Biochemist: The target is a putative quinol monooxygenase from Stappia.

Target sequence: MTARPVPAPSPIPVEAPLPYTLVNIFTPTGGTADRLLDVQMQEMARMNEAAAEAGWLGNEVYWASDSSCLVVITRFTDAMAAANWRATPDFAAHLERIAPLIARVDSIPVELIASHSAQRG

Starting nanobody: EVQLVESGGGLVQPGGSLRLSCAASGFLFILYAMSWVRQAPGKGLEWVSYIANFEGPTNYADSVKGRFTISRDNSKNTLYLQMNSLRAEDTASYYCARVSFKTKELDVWGQGTLVTVSS

Here is the predicted structure of the unmutated complex.
């Protein structure tokens, strides 16, 4: 019984490169919450292809249960992709449409520290 | 109402350092790119530095590159210009200015703060 030779190194699966992730929190101007959501959805449909070409990987859009804010977790291939996208005319037009509907923006770059999943049998 | 208010100017010797601040109010500061522009006595306006919206990239005029650093603190709605290794030719009124979404022109200006570099 000979020890099995180590196979030729295959690519060891590595974790995919981590995207550049932003947690954006938009506090609507009083009375604009439903409009802010509607405009956000319309703008994503309008901008989707151009953003993806610029390195946008997608977002997740959450409504606070008390309607106090819109939370958008957005991901880009890297920080430069995010910066370049934000400098485009498509993004400038987006800002013109949404800025009147929001009273406050908090934008927090975040780093994935851990990911936990429930085990299911 | 939209306002930009600069502070931190003054008299400094050559080789010295100074930090300018620009307090922004009345608009969503994080969404806007910002610039510093200066005007030496008897001269025209000279662009100094730019910082993109959010935590975006910076850029500098060749005359200040390596000596000046633009930064922003979005939680305090404040733009900064750290000026090191100051020279007599840096003597100017320094203005912070907001970059328009539409035109990319500087659409809101502060009152300016005077920096005098003299031995």
């Amino acid at each position: 019984m000979t020890a099995r030779p180590v196979p030729a190194p295959s690519p060891i699966p590595v974790e995919a490169p981590l995207p550049y992730t932003l947690v954006n929190i938009f506090t609507p101007t009083g009375g604009t919450a439903d409009r802010l959501l509607d405009v956000q959805m319309q703008e994503m449909a309008r901008m989707n292809e151009a953003a993806a070409e610029a390195g946008w990987l997608g977002n997740e859009v959450y409504w606070a249960s008390d309607s106090s804010c819109l939370v958008v977790i957005t991901r880009f291939t890297d920080a430069m992709a995010a910066a370049n996208w934000r400098a485009t005319p498509d993004f400038a037009a987006h800002l013109e449409r949404i800025a009147p509907l929001i009273a406050r923006v908090d934008s927090i770059p975040v780093e994935l520290i851990a990911s936990h999943s429930a085990q299911r049998g | 109402e939209v306002q930009l208010v600069e502070s931190g100017g003054g008299l400094v010797q050559p080789g010295g350092s100074l930090r300018l601040s620009c307090a922004a109010s009345g608009f969503l500061f994080i969404l806007y790119a910002m610039s510093w522009v200066r005007q030496a006595p008897g001269k025209g306006l000279e662009w100094v530095s730019y910082i993109a919206n959010f935590e975006g990239p910076t850029n500098y005029a060749d005359s200040v590159k390596g000596r000046f650093t633009i930064s922003r603190d979005n939680s305090k709605n404040t733009l900064y210009l750290q000026m090191n290794s100051l020279r007599a030719e840096d003597t100017a009124s320094y203005y912070c200015a907001r970059v328009s979404f539409k035109t990319k022109e500087l659409d809101v200006w502060g009152q300016g703060t005077l920096v005098t570099v003299s031995s």

Structural biologist: Every structure and binding effect here comes from computation rather than measurement.

Biochemist: Numbering sequentially along each chain, what does F54→Y + E55→Q + K102→R do to the nanobody?

Structural biologist: In CDR2, F54 rests against target R86, F91 and S107, and E55 grazes R86. In CDR3, K102 meets target E96. The variant is predicted to bind more weakly. It has no reliable placement, so the contacts cannot say which of these conservative changes is responsible.

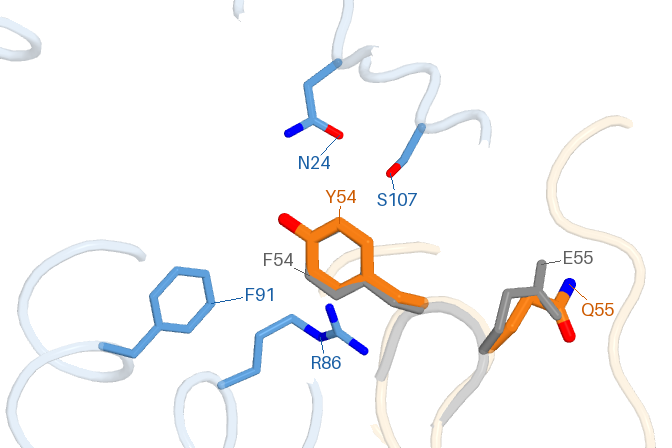
F54→Y + E55→Q near target R86, F91 and S107, with old side chains gray, new ones orange and target residues blue. The close-ups each come from a single predicted structure, whose polar contacts are dashed; the text goes by what most predictions agree on, which may be fewer bonds.

Biochemist: What about L31→S + F101→Y?

Structural biologist: L31 in CDR1 touches target L95 and V105, while F101 in CDR3 lies on helical L95 and E96. Predicted binding is weaker, with the pose uncertain. Both mutations add polarity around L95, and serine also gives up hydrophobic bulk, which may be the cost.

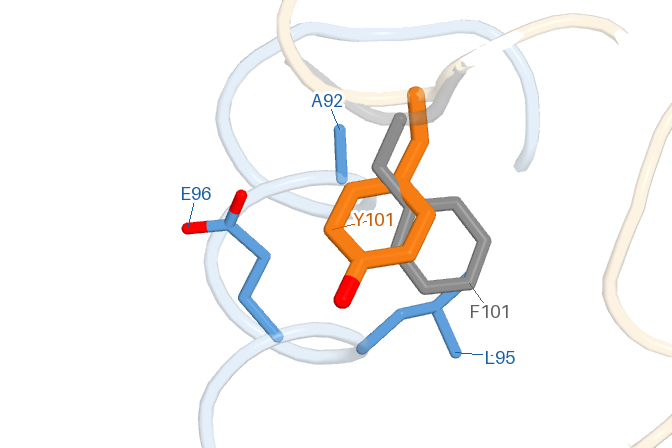
F101→Y, overlaid on the earlier pose, near target A92, L95 and E96.

Biochemist: And N53→M + T103→S?

Structural biologist: N53 in CDR2 only brushes target R86, F91 and L95, and T103 in CDR3 has no persistent contact. This variant is predicted to bind more tightly and becomes the incumbent. M53 now packs against those same residues, although binder F54 loses target F91, and S103 stays out of contact. A flexible, nonpolar methionine plausibly fills this greasy spot better than a short amide, though it is not tested alone.

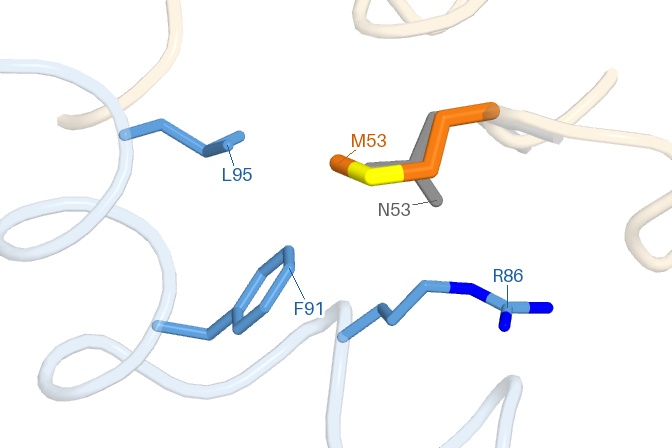
N53→M beside target R86, F91 and L95.

Biochemist: How does K102→T + K104→G fare?

Structural biologist: In the incumbent's CDR3, K102 stretches over target A92, A93 and E96, and K104 skims target A87. The prediction is tighter binding, so both mutations carry forward. T102 retains only E96, and G104 makes no lasting contact. The contacts do not explain the gain, though shedding positive charge near target R86 might help.

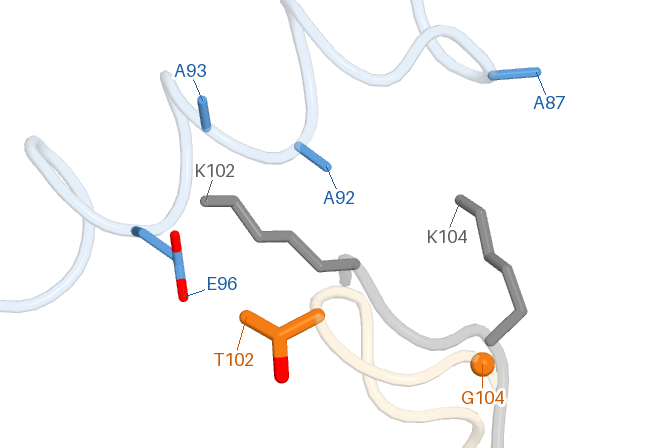
K102→T + K104→G with target A87, A92, A93 and E96.

Biochemist: What happens with M53→D + F54→E + P57→G, all in CDR2?

Structural biologist: M53 sits against target R86, F91 and L95, F54 against R86 and S107, and P57 against A83. The variant is predicted to bind much more weakly, and no dependable pose emerges. Acids might seem suited to R86, but they probably cannot replace the nonpolar packing, and glycine may loosen the loop.

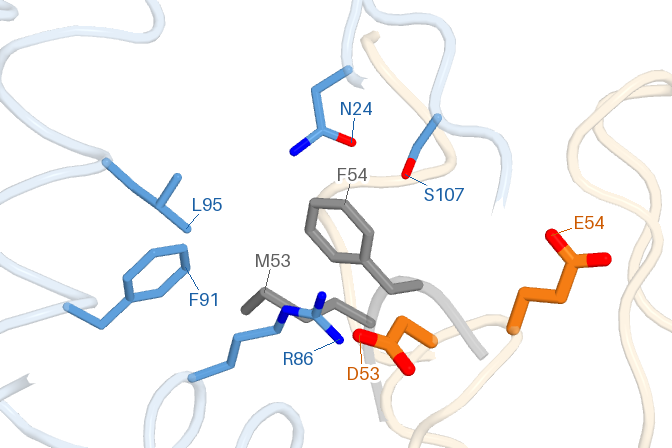
M53→D + F54→E, overlaid on the earlier pose, near target R86, F91, L95 and S107.

Biochemist: Suppose those positions take M53→Y + F54→L.

Structural biologist: That replaces the methionine on target R86, F91 and L95 and the ring on R86 and S107. Predicted binding is far weaker, without a settled pose. Shape may matter as well as hydrophobicity: tyrosine could crowd the methionine's space, while leucine lacks a flat face to lay against arginine.

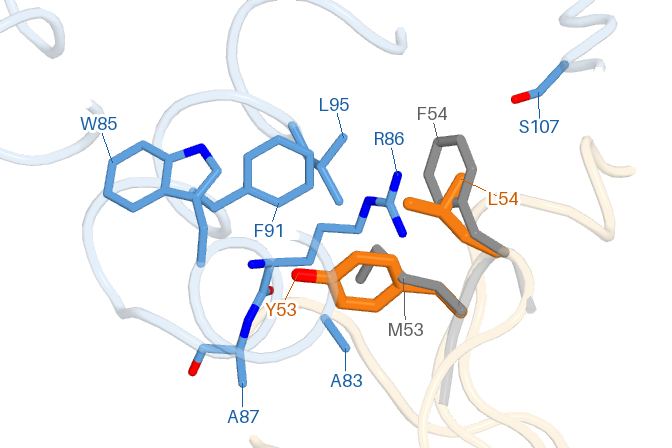
M53→Y + F54→L, overlaid on the earlier pose, near target R86, F91, L95 and S107.

Biochemist: What comes of I30→V + M53→E + E55→N?

Structural biologist: I30 in CDR1 touches target V105 on a strand, M53 covers R86, F91 and L95, and E55 now leans on target P109. This combination is expected to bind much more weakly, and its position is unresolved. Burying a carboxylate beside F91 and L95 is a likely penalty, though the other mutations may contribute.

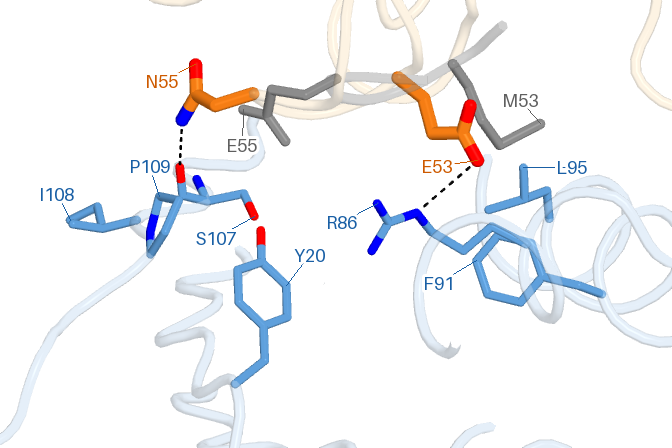
M53→E + E55→N near target R86, F91, L95 and P109.

Biochemist: And I30→V + F101→E?

Structural biologist: I30 contacts target V105, and F101 spans target L95 and E96. The variant is predicted to bind more weakly. V30 still reaches V105, but E101 holds only L95; binder L31 also loses target V105, and binder T102 loses E96. Repulsion between the new glutamate and E96 could be shifting the interface.

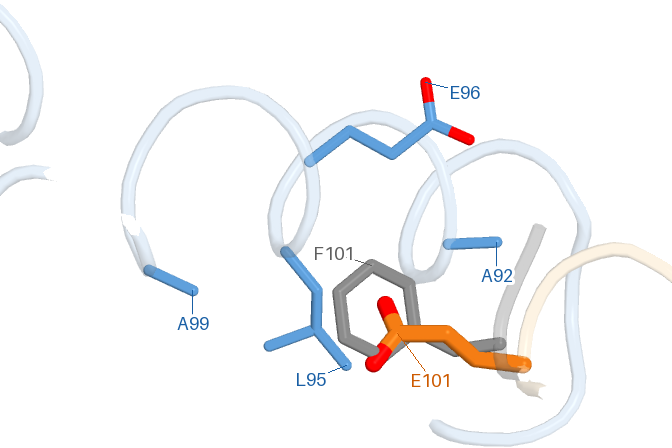
F101→E with target A92, L95, E96 and A99.

Biochemist: Where does L28→N + L31→W + F101→Y land?

Structural biologist: L28 in CDR1 lies along target I102, R104 and V105, while L31 bridges L95 and V105 and F101 covers L95 and E96. Modelled binding is much weaker, with no trustworthy placement. Asparagine presumably serves that largely nonpolar patch poorly, and tryptophan may be too big for the gap between helix and strand.

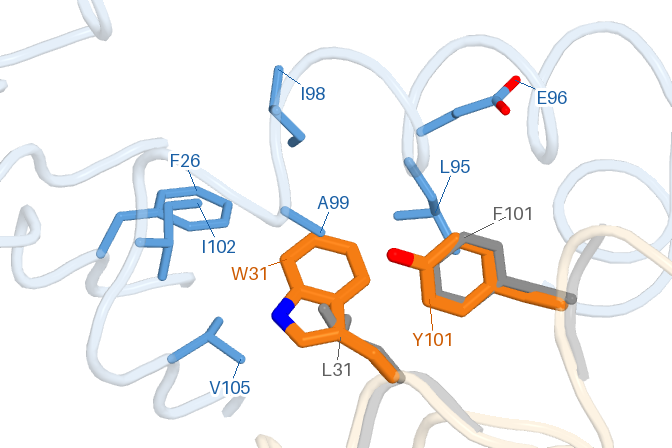
L31→W + F101→Y near target L95, E96, A99 and V105.

Biochemist: What does F54→Y + E55→R + F101→R give?

Structural biologist: F54 meets target R86 and S107, E55 meets P109, and F101 meets L95 and E96. The variant is predicted to bind far more weakly and cannot be placed with confidence. Arginine at binder 55 could repel target R86, and at 101 it sacrifices the ring over L95. The tyrosine's part cannot be separated out.

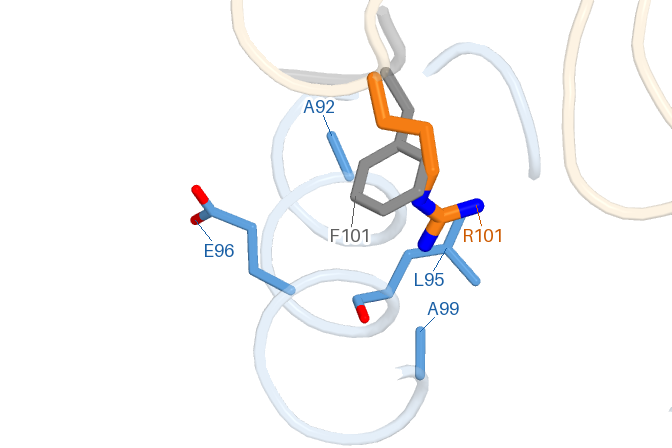
F101→R, overlaid on the earlier pose, near target A92, L95, E96 and A99.

Biochemist: How about L31→S + F54→W + T102→D?

Structural biologist: L31 rests on target L95 and V105, F54 on R86 and S107, and T102 on E96. Much weaker binding is predicted, and the pose is unclear. Each mutation has a possible drawback: serine leaves a hydrophobic gap, tryptophan needs extra room, and aspartate brings a like charge up to E96.

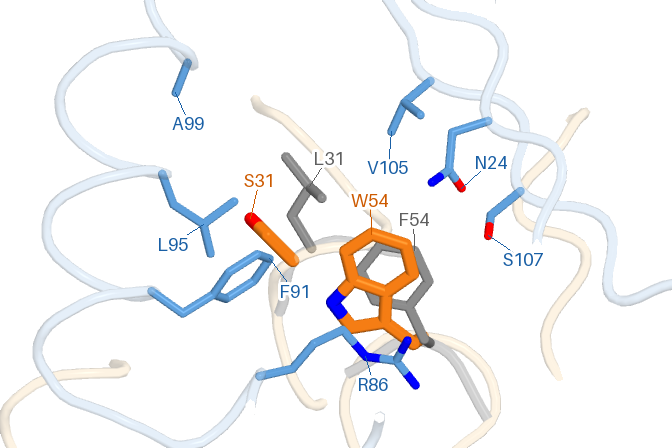
F54→W + L31→S near target R86, L95, V105 and S107.

Biochemist: And three aromatics, L28→F + L31→Y + F101→Y?

Structural biologist: The leucines together cover target L95, I102, R104 and V105, with F101 alongside on L95 and E96. This variant is predicted to bind much more weakly, lacking a credible pose. Rigid rings may not fit where the leucines do. F101→Y always accompanies a change at binder 31, so its own effect is unknown.

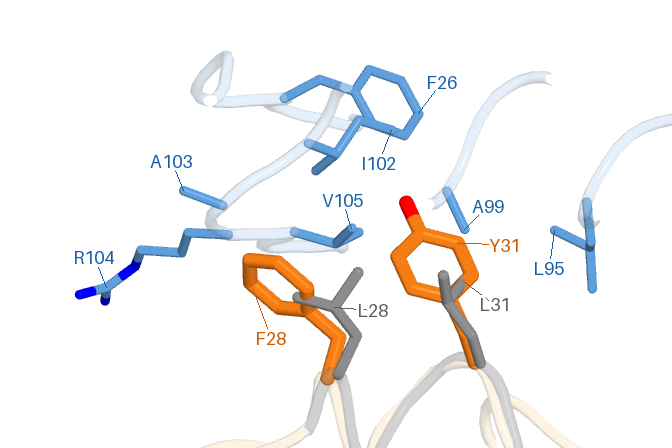
L28→F + L31→Y, overlaid on the earlier pose, near target L95, I102, R104 and V105.

Biochemist: What is the result of F54→Y + S100→A + E105→A?

Structural biologist: F54 lies against target R86 and S107, while S100 and E105 in CDR3 have no stable contact. The variant is predicted to bind more tightly and takes over as incumbent. Y54 keeps the same partners, and neither alanine engages the target. Elsewhere, binder L28 gains target A103, F101 gains A99, and T102 trades packing for a hydrogen bond to E96. The alanines may let CDR3 settle differently. Tyrosine also appears in two variants with weaker predictions, so it looks tolerated but cannot be credited alone.

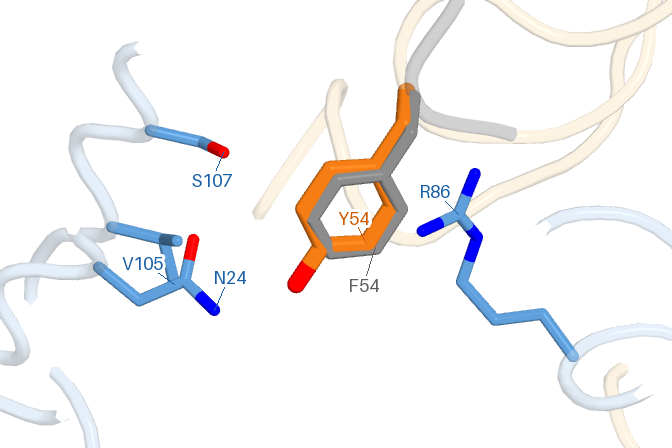
F54→Y with target N24, R86, V105 and S107.

Biochemist: From there, what does M53→L + F101→T do?

Structural biologist: M53 contacts target R86, F91 and L95, and F101 now extends across L95, E96 and A99. Predicted binding becomes far weaker. L53 keeps R86 and F91 but misses L95, T101 merely skims A92, L95 and E96, and binder L28 loses target A103. Both replacements are shorter, which probably leaves L95 poorly covered.

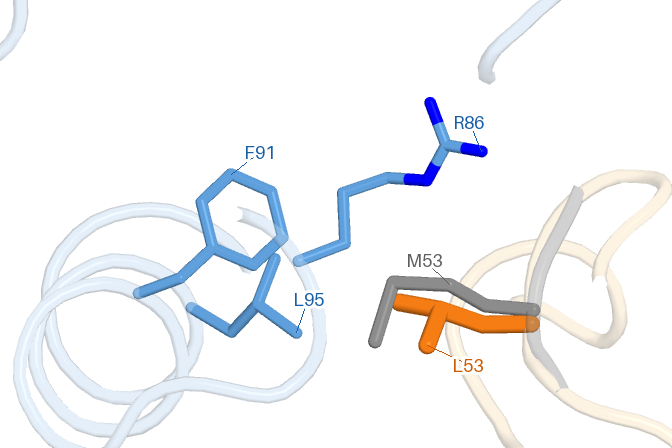
M53→L beside target R86, F91 and L95.

Biochemist: And L31→R + F101→R?

Structural biologist: Both original residues touch target L95, with L31 also on V105 and F101 on E96 and A99. The variant is expected to bind much more weakly, with no reliable orientation. Any attraction to E96 seems insufficient to pay for putting charges on a hydrophobic patch.

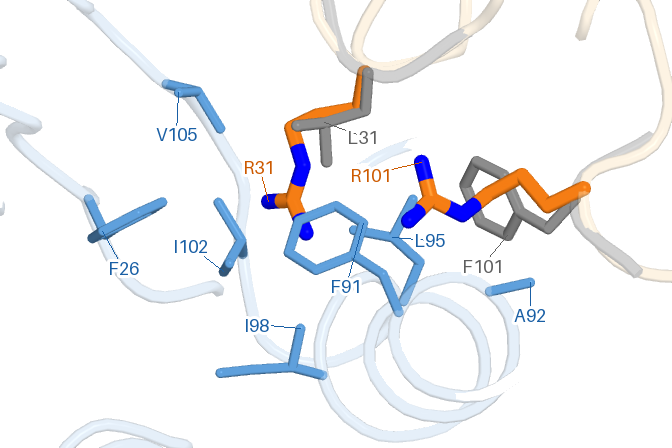
F101→R + L31→R, overlaid on the earlier pose, near target A92, L95 and V105.

Biochemist: What about L31→W + Y54→Q + T102→G?

Structural biologist: L31 sits between target L95 and V105, Y54 lies on R86 and S107, and T102 hydrogen-bonds to E96. The prediction is far weaker binding, and the pose is undetermined. Crowding at binder 31, loss of the ring at 54 and removal of threonine's hydroxyl could all contribute.

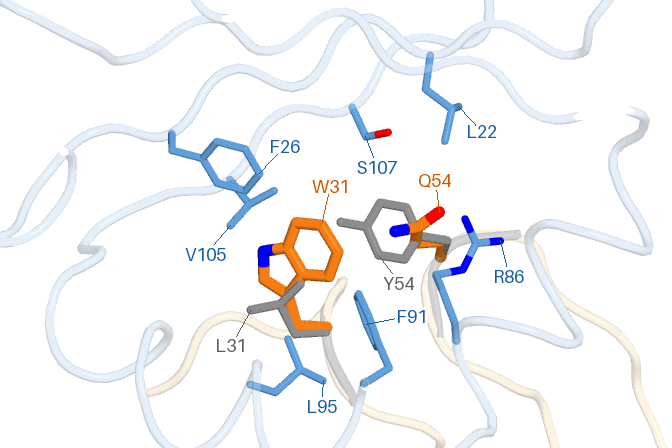
L31→W + Y54→Q, overlaid on the earlier pose, near target R86, L95, V105 and S107.

Biochemist: How does F101→I + T102→I compare?

Structural biologist: F101 covers target L95, E96 and A99, next to the hydrogen bond from T102 to E96. This variant is predicted to bind much more weakly. I101 packs against target A92 and L95, and binder I102 against A92 and E96. The reach to A99 and the hydrogen bond are both gone, suggesting that nonpolar contact alone is no substitute.

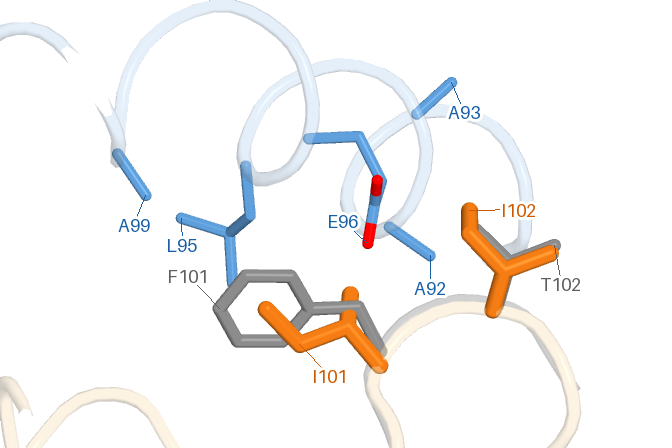
F101→I + T102→I with target A92, L95, E96 and A99.

Biochemist: Which design is best overall?

Structural biologist: The incumbent carrying N53→M + F54→Y + S100→A + K102→T + T103→S + K104→G + E105→A. It is predicted to bind far more tightly than the starting nanobody, with a confidently modelled interface.

Final sequence: EVQLVESGGGLVQPGGSLRLSCAASGFLFILYAMSWVRQAPGKGLEWVSYIAMYEGPTNYADSVKGRFTISRDNSKNTLYLQMNSLRAEDTASYYCARVAFTSGALDVWGQGTLVTVSS

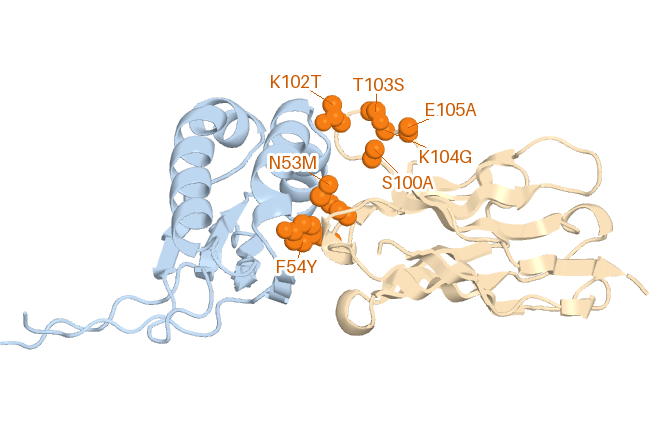
The whole final complex, with the target pale blue, the binder pale orange and side chains that differ from the start as orange spheres.

Biochemist: So what does this target want from a binder?

Structural biologist: The predictions favor close nonpolar coverage of target L95 and the neighboring strand. In CDR1, that means aliphatic side chains: L28 along target A99 and I102 through V105, I30 on V105, and L31 between L95 and V105. In CDR2, they favor a long, flexible methionine at 53 against target R86, F91 and L95, and phenylalanine or tyrosine at 54 against R86 and S107, with P57 resting on A83. In CDR3, they favor phenylalanine at 101 across target L95, E96 and A99, and a small hydrogen-bonding threonine at 102 for E96.

They disfavor charges at binder 31, 53 and 101, larger rings or polar groups in place of the CDR1 leucines, shorter side chains at 53 and 101, and loss of the ring at 54. Since every variant combines mutations, these preferences are inferred from patterns rather than established one position at a time.